The target, a DUF924 domain-containing protein from Coemansia: MVIDAQIKAKFGALHTQVIATKEHVDAAKETPEGTLALIILLDQMGRNMYRGQAQAFSGDPIARSLAMFMVRRKFHEQLRLVKRSFVYMPLMHAEDAEAQELSVQMYTELAEQLKAPDEDAKNDDFAAFAQLHRDVIGEFGRFPSRNKALGRESTPEEAEWLKNPPF

The starting minibinder: DEDEDEEEFEEAVEEIFEQAMEMMEAFLEKNEDDEDLAEAVMVVAMYYVDKMAELMKKFPKAKKFIFFLAGDGDDDDDDFDDQ

Computed backbone of the complex, before any changes:
Amino acid sequence: MVIDAQIKAKFGALHTQVIATKEHVDAAKETPEGTLALIILLDQMGRNMYRGQAQAFSGDPIARSLAMFMVRRKFHEQLRLVKRSFVYMPLMHAEDAEAQELSVQMYTELAEQLKAPDEDAKNDDFAAFAQLHRDVIGEFGRFPSRNKALGRESTPEEAEWLKNPPF
Amino acid sequence: DEDEDEEEFEEAVEEIFEQAMEMMEAFLEKNEDDEDLAEAVMVVAMYYVDKMAELMKKFPKAKKFIFFLAGDGDDDDDDFDDQ
């Protein structure tokens, strides 16, 4: 996509720098907005820049650590509810059972919090998507959809799953 | 229908990113040191999140489309159907 190339041109060097040296991480953690911004760079923009490549996932460990940091300190509670959905995405994206349980917990809580005040926005699907991701990690321990990009050989069970992924 | 909504949603998200890139570019032209680059990411990320929130109001079923641009998996376009 054209926008993927533009994101890479503008943010590629910063993304690489943060991953290699962890520069900017401590400064970003001083505010919820700074932490979320770095999560967006690592979890969202990384996937845009390196779609189909292993590098798309290279920021995930740092993004997950930032998401964990926010949740355990309740730092995310200073953000508007919709923004919290982006805070939790690195947990939902983690090939880790504990992170997946926290993801389901947080997205379920978010869905409950959103059902009344903002009637034009329905966010019930976030909890369902978190549950779908947890189910995949519960079954395979990893996301089979990443196997090609990561150079991982799919098991026969994963290959069957890849024919009709639920997400 | 869902296919038309998905395409319209995707186009809107691409425009949001394009506008975010223009805004970041303008910010960085005024600010040249390392601290300014981290702040530029904050500005762009907050713009992105705010605009995505607005887009979800316009497309009430858009939640399932959020992962199209930022999802883990290859989509059919990346597969070229002949892998």

The site is largely helical and hydrophobic. Binder helix 1 lies against target I3, I7 and F11, helix 2 crosses target A37, I40 and F86, and helix 3 reaches target F126 and F129. Target K10 and K83 supply salt bridges. All structures and outcomes here are computed, not measured. Each mutant is made from the baseline, the best design so far, and compared with it.

What does M56F+A70M do to the starting design? The predicted effect is strongly positive, and this mutant becomes the baseline. In helix 2, M56 contacts target F126, whereas F56 reaches both F86 and F126. In helix 3, A70 has no steady partner, but M70 meets target R47 and H93, with a backbone hydrogen bond to R47. The pose shifts, and either edit could supply the gain.

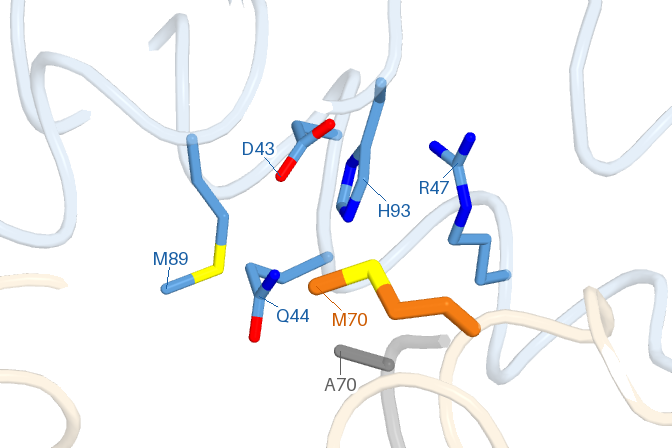
A70M near target Q44, R47 and H93, with the old side chain gray, the new one orange and target residues blue. Each close-up shows one of several predicted models, with close polar atoms joined by dashes; the text counts only contacts that most of the models share.

How does E25D+K64D fare? It underperforms in silico and is dropped. Binder D25 preserves the salt bridge to target K10, but D64 only grazes target F129, where K64 rests. Short, charged aspartate may be a poor substitute for lysine's long carbon chain beside a ring, though the edits are not separated.

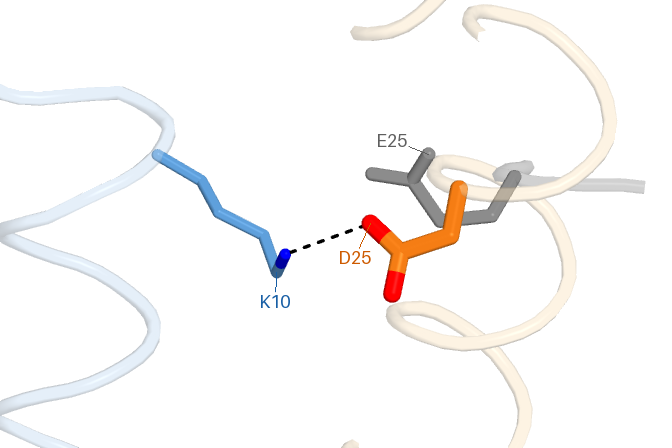
E25D beside target K10.

What follows from K63L+F67I? The pair is predicted to be very damaging. In the baseline, binder K63 lies along target D125, F126 and F129, while F67 meets target M92 and F129. The mutant cannot be placed reliably, so its contacts are unknown. Both replacements are hydrophobic, suggesting that helix 3 also needs suitable reach or shape.

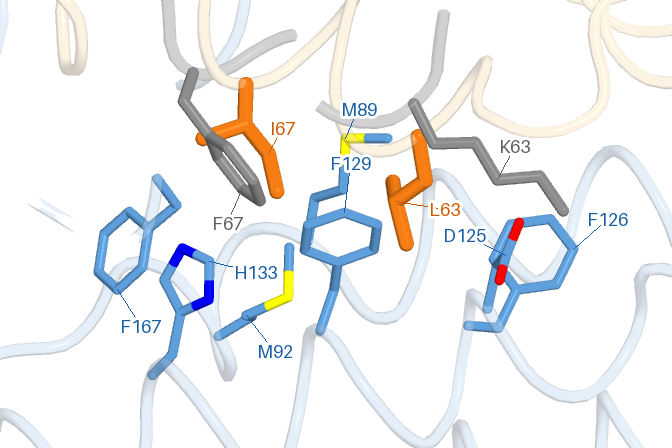
K63L+F67I among target M92, D125, F126 and F129.

Does F17W help or hurt? It is expected to help, and it joins the baseline. On helix 1, W17 keeps phenylalanine's contacts with target I3, I7 and N48 and adds M45, while binder M21 regains target F11. The larger ring probably covers this mostly nonpolar patch more fully.

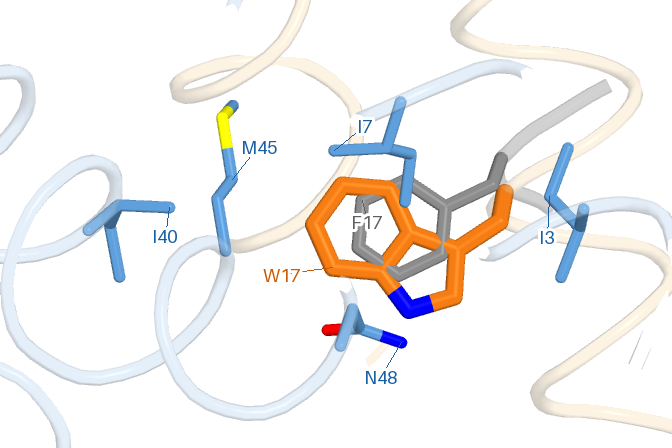
F17W with target I3, I7, M45 and N48.

What about M46K+F56M+F68T? This mutant is predicted to destabilize the complex. Binder M46 contacts target E33, L36 and A37, whereas K46 sits near the like charge of target K83. Binder M56 still reaches target F86 and F126 and adds V82, and position 68 has no steady partner either way. Repulsion and the missing ring at 56 are both plausible causes.

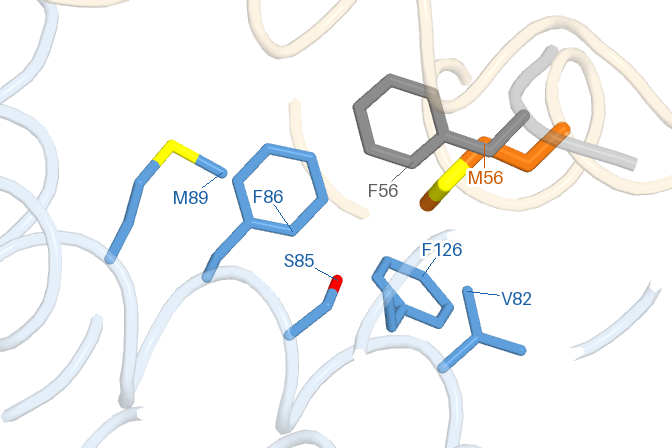
F56M near target V82, F86 and F126.

How much does M52A matter? Its predicted effect is large and negative. Alanine in helix 2 still touches target F86, as methionine does, but the pose shifts, separating binder W17, A40 and M42 from target N48, F11 and E33, respectively. Methionine's bulk may set how the whole binder sits.

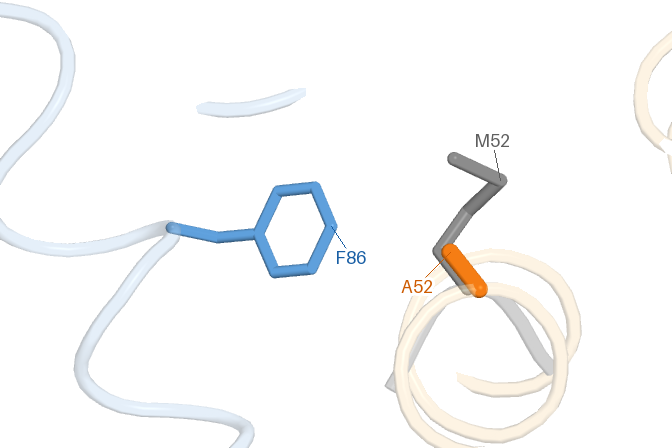
M52A beside target F86.

Where does A20V+F56M+D72G land? It underperforms badly in silico. Binder V20 gains a contact with target F11, and M56 retains target F86 and F126, but G72 loses the hydrogen bond that loop residue D72 makes to target S145. The binder also moves, and its A40 leaves target F11. No single edit can be blamed.

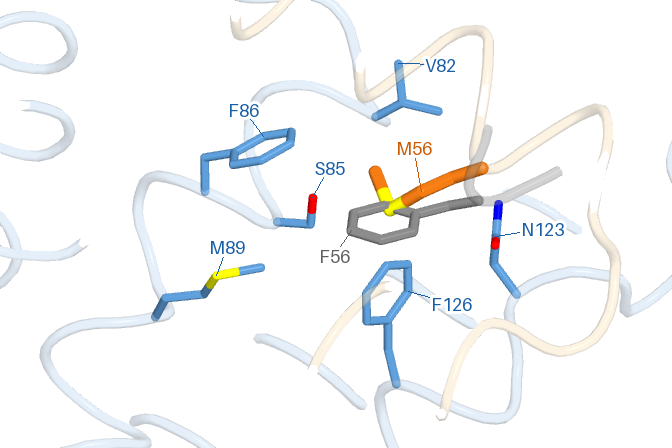
F56M with target F86, M89 and F126.

What is the effect of Y48Q+K61R? It is expected to hurt greatly, leaving no dependable binding pose. Binder Y48 lies against target I40 and F86 and hydrogen-bonds to Q44, whereas binder K61 has no steady contact. That makes Y48Q the likelier cause: glutamine can form hydrogen bonds but lacks the ring's broad surface.

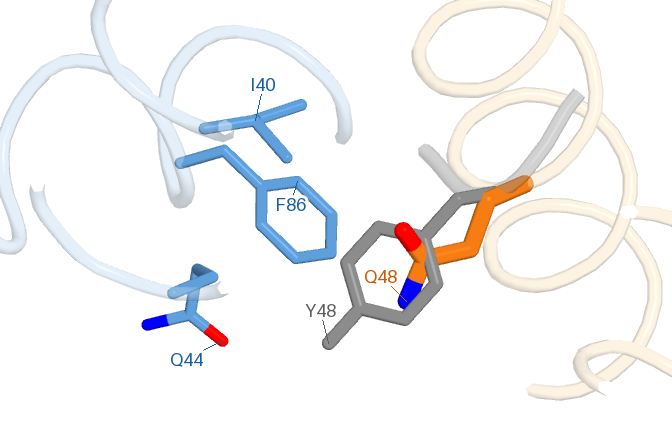
Y48Q among target I40, Q44 and F86.

How does A45N compare with the baseline? It is predicted to be severely damaging. Binder A45 sits against target A37 and I40 at the middle of the interface, and with asparagine the binder's placement becomes uncertain. A larger, polar group probably finds neither room nor hydrogen-bond partners there.

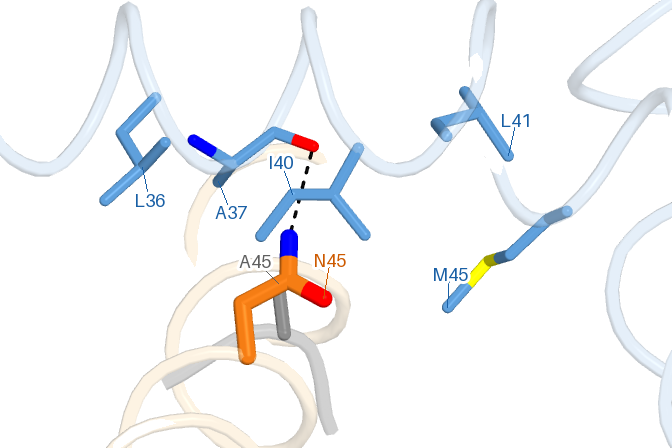
A45N near target L36, A37 and I40.

What comes of A38L+V44A+L69T? It is predicted to be tolerated, with no clear gain, so the baseline stays. Binder L38 trades alanine's faint contacts with target L14 and H24 for A28. Binder V44 meets target F11 and M45, but A44 only brushes F11. L69T gives up target M89 and just skims H133 and F167. These changes may cancel, or each may matter little.

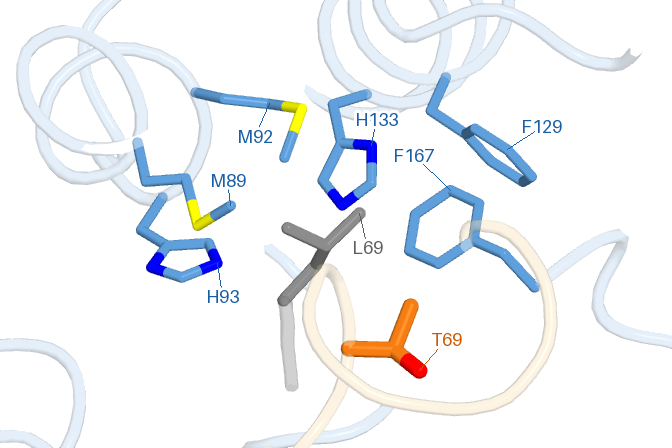
L69T with target M89, H133 and F167.

And A38N+D50Y? The predicted effect is strongly negative, and no trustworthy pose emerges. Binder A38 makes only marginal contact, while D50 forms salt bridges with target R80 and K83. Neutral, bulky tyrosine cannot replace that charge pairing, which may explain the result, although A38N could contribute.

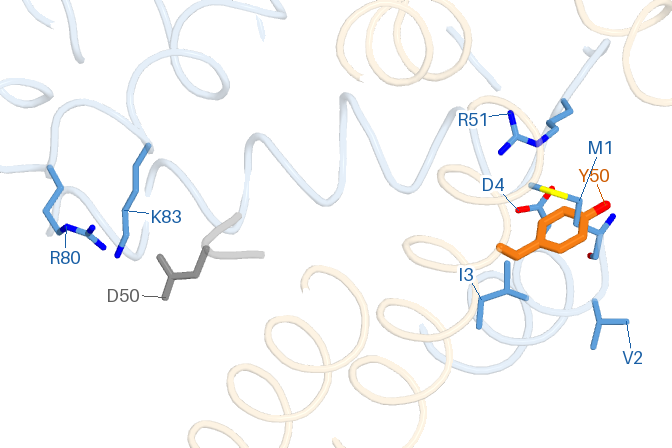
D50Y near target R80 and K83, with the mutant laid onto the baseline's pose.

What happens with F56K? It is predicted to destabilize the complex. Binder K56 abandons target F86 and F126 for D124, and in the shifted pose binder M21 loses target I7 and K10. This single edit suggests that the target's aromatic pair prefers a hydrophobic neighbor to a charged one.

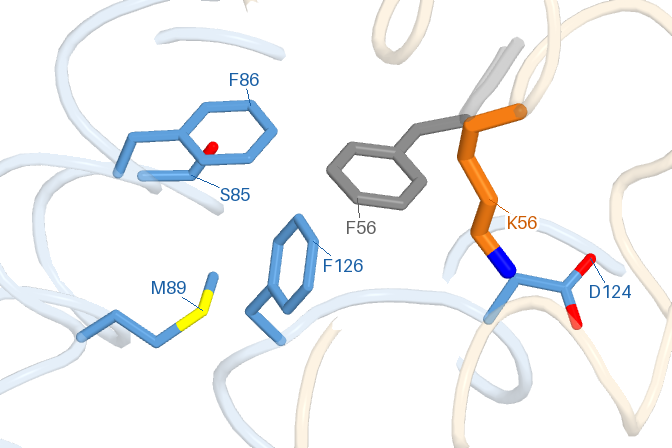
F56K among target F86, D124 and F126.

How does A53D+L69N+D74N perform? Its predicted effect is about neutral, and it is not adopted. Binder D53 contacts target V82 just as alanine does. L69N loses target M89, and D74N loses a glancing contact with target G52, so neither contact appears essential.

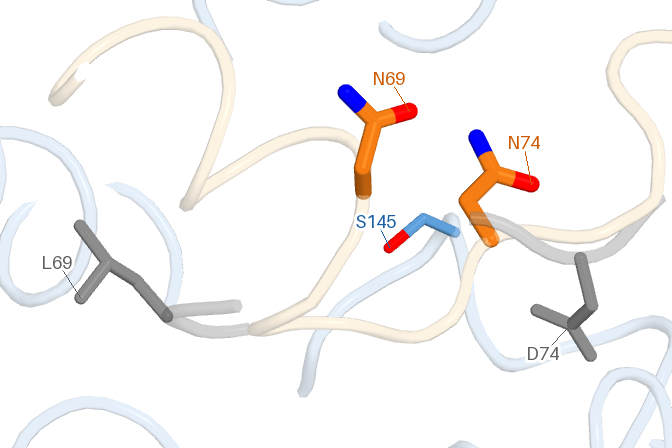
L69N+D74N with target S145, the old binder laid onto the new pose.

What does L69Y change? It is predicted to be tolerated without improving on the baseline, which stands. Binder position 69 exchanges its contact with target M89 for a backbone hydrogen bond to R51, and as the pose shifts, binder M70 reaches target F86. Position 69 seems to accept quite different side chains.

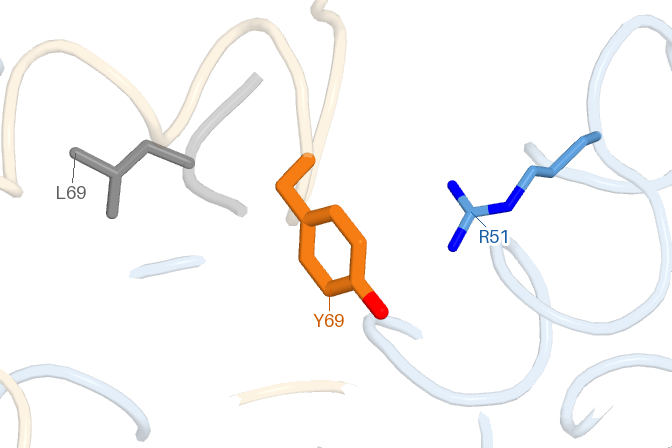
L69Y beside target R51, the old binder laid onto the new pose.

What results from M21L+M24A+L69T? The combination is predicted to be advantageous and becomes the baseline. Binder M21 contacts target I7, K10 and F11, while L21, in a shifted pose, meets I3, Q6 and I7. M24A largely withdraws from target K10 and F11, and L69T releases target M89. Smaller side chains may let helix 1 settle better, but the contacts alone do not explain the gain or assign it to one edit.

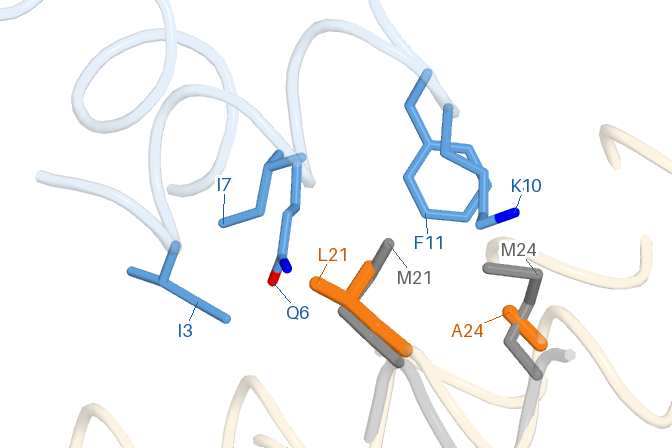
M21L+M24A with target I3, Q6, I7, K10 and F11.

How does E18N+A40D+V49F turn out? It is expected to hurt badly, and its pose is unresolved. In the baseline, binder E18 touches target I3, A40 faces target F11, and V49 nestles among target L36, I40, K83 and F86. A charge against F11 or a ring crowding valine's space could each be responsible.

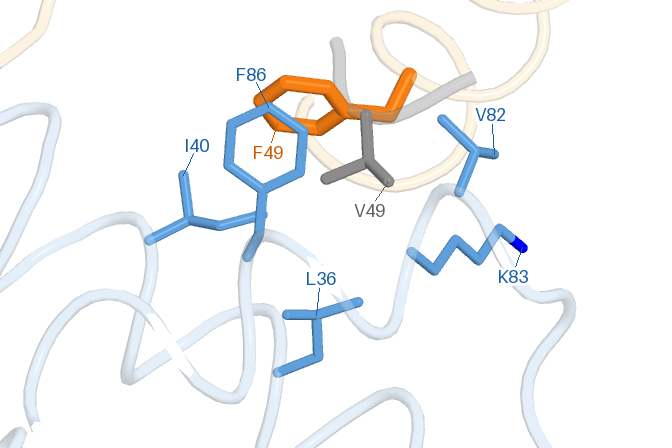
V49F among target L36, I40, K83 and F86.

The best design carries F17W+M21L+M24A+F56 in place of M56, together with L69T+A70M, and far outperforms the start in silico: DEDEDEEEFEEAVEEIWEQALEMAEAFLEKNEDDEDLAEAVMVVAMYYVDKMAELFKKFPKAKKFIFFTMGDGDDDDDDFDDQ

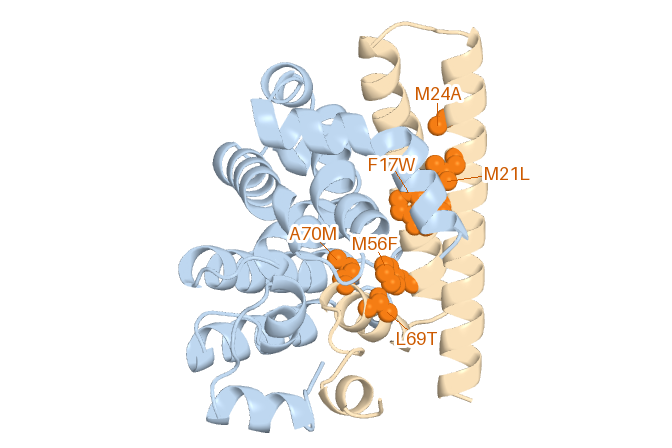
The final complex, with the target pale blue, the binder pale orange and side chains that differ from the start as orange spheres.

The predictions favor a binder with a closely fitted hydrophobic face on helix 2: small A45 against target A37 and I40, compact V49, and Y48, M52 and F56 around target F86. Binder Y48 also hydrogen-bonds to target Q44, and acidic D50 pairs with target R80. On helix 1, they favor a large aromatic at 17, with L21 and A24 alongside. On helix 3, they favor long K63 and aromatic F67 near target F129, and M70 near target R47. Position 69 is permissive.

The clearest things to avoid are a larger polar residue at binder position 45, lost bulk at 52 and a positive charge at 56. Evidence from combined edits also argues, less firmly, against removing the rings at 48 and 67 or the acid at 50, adding charge at 40 or 46, and enlarging 49.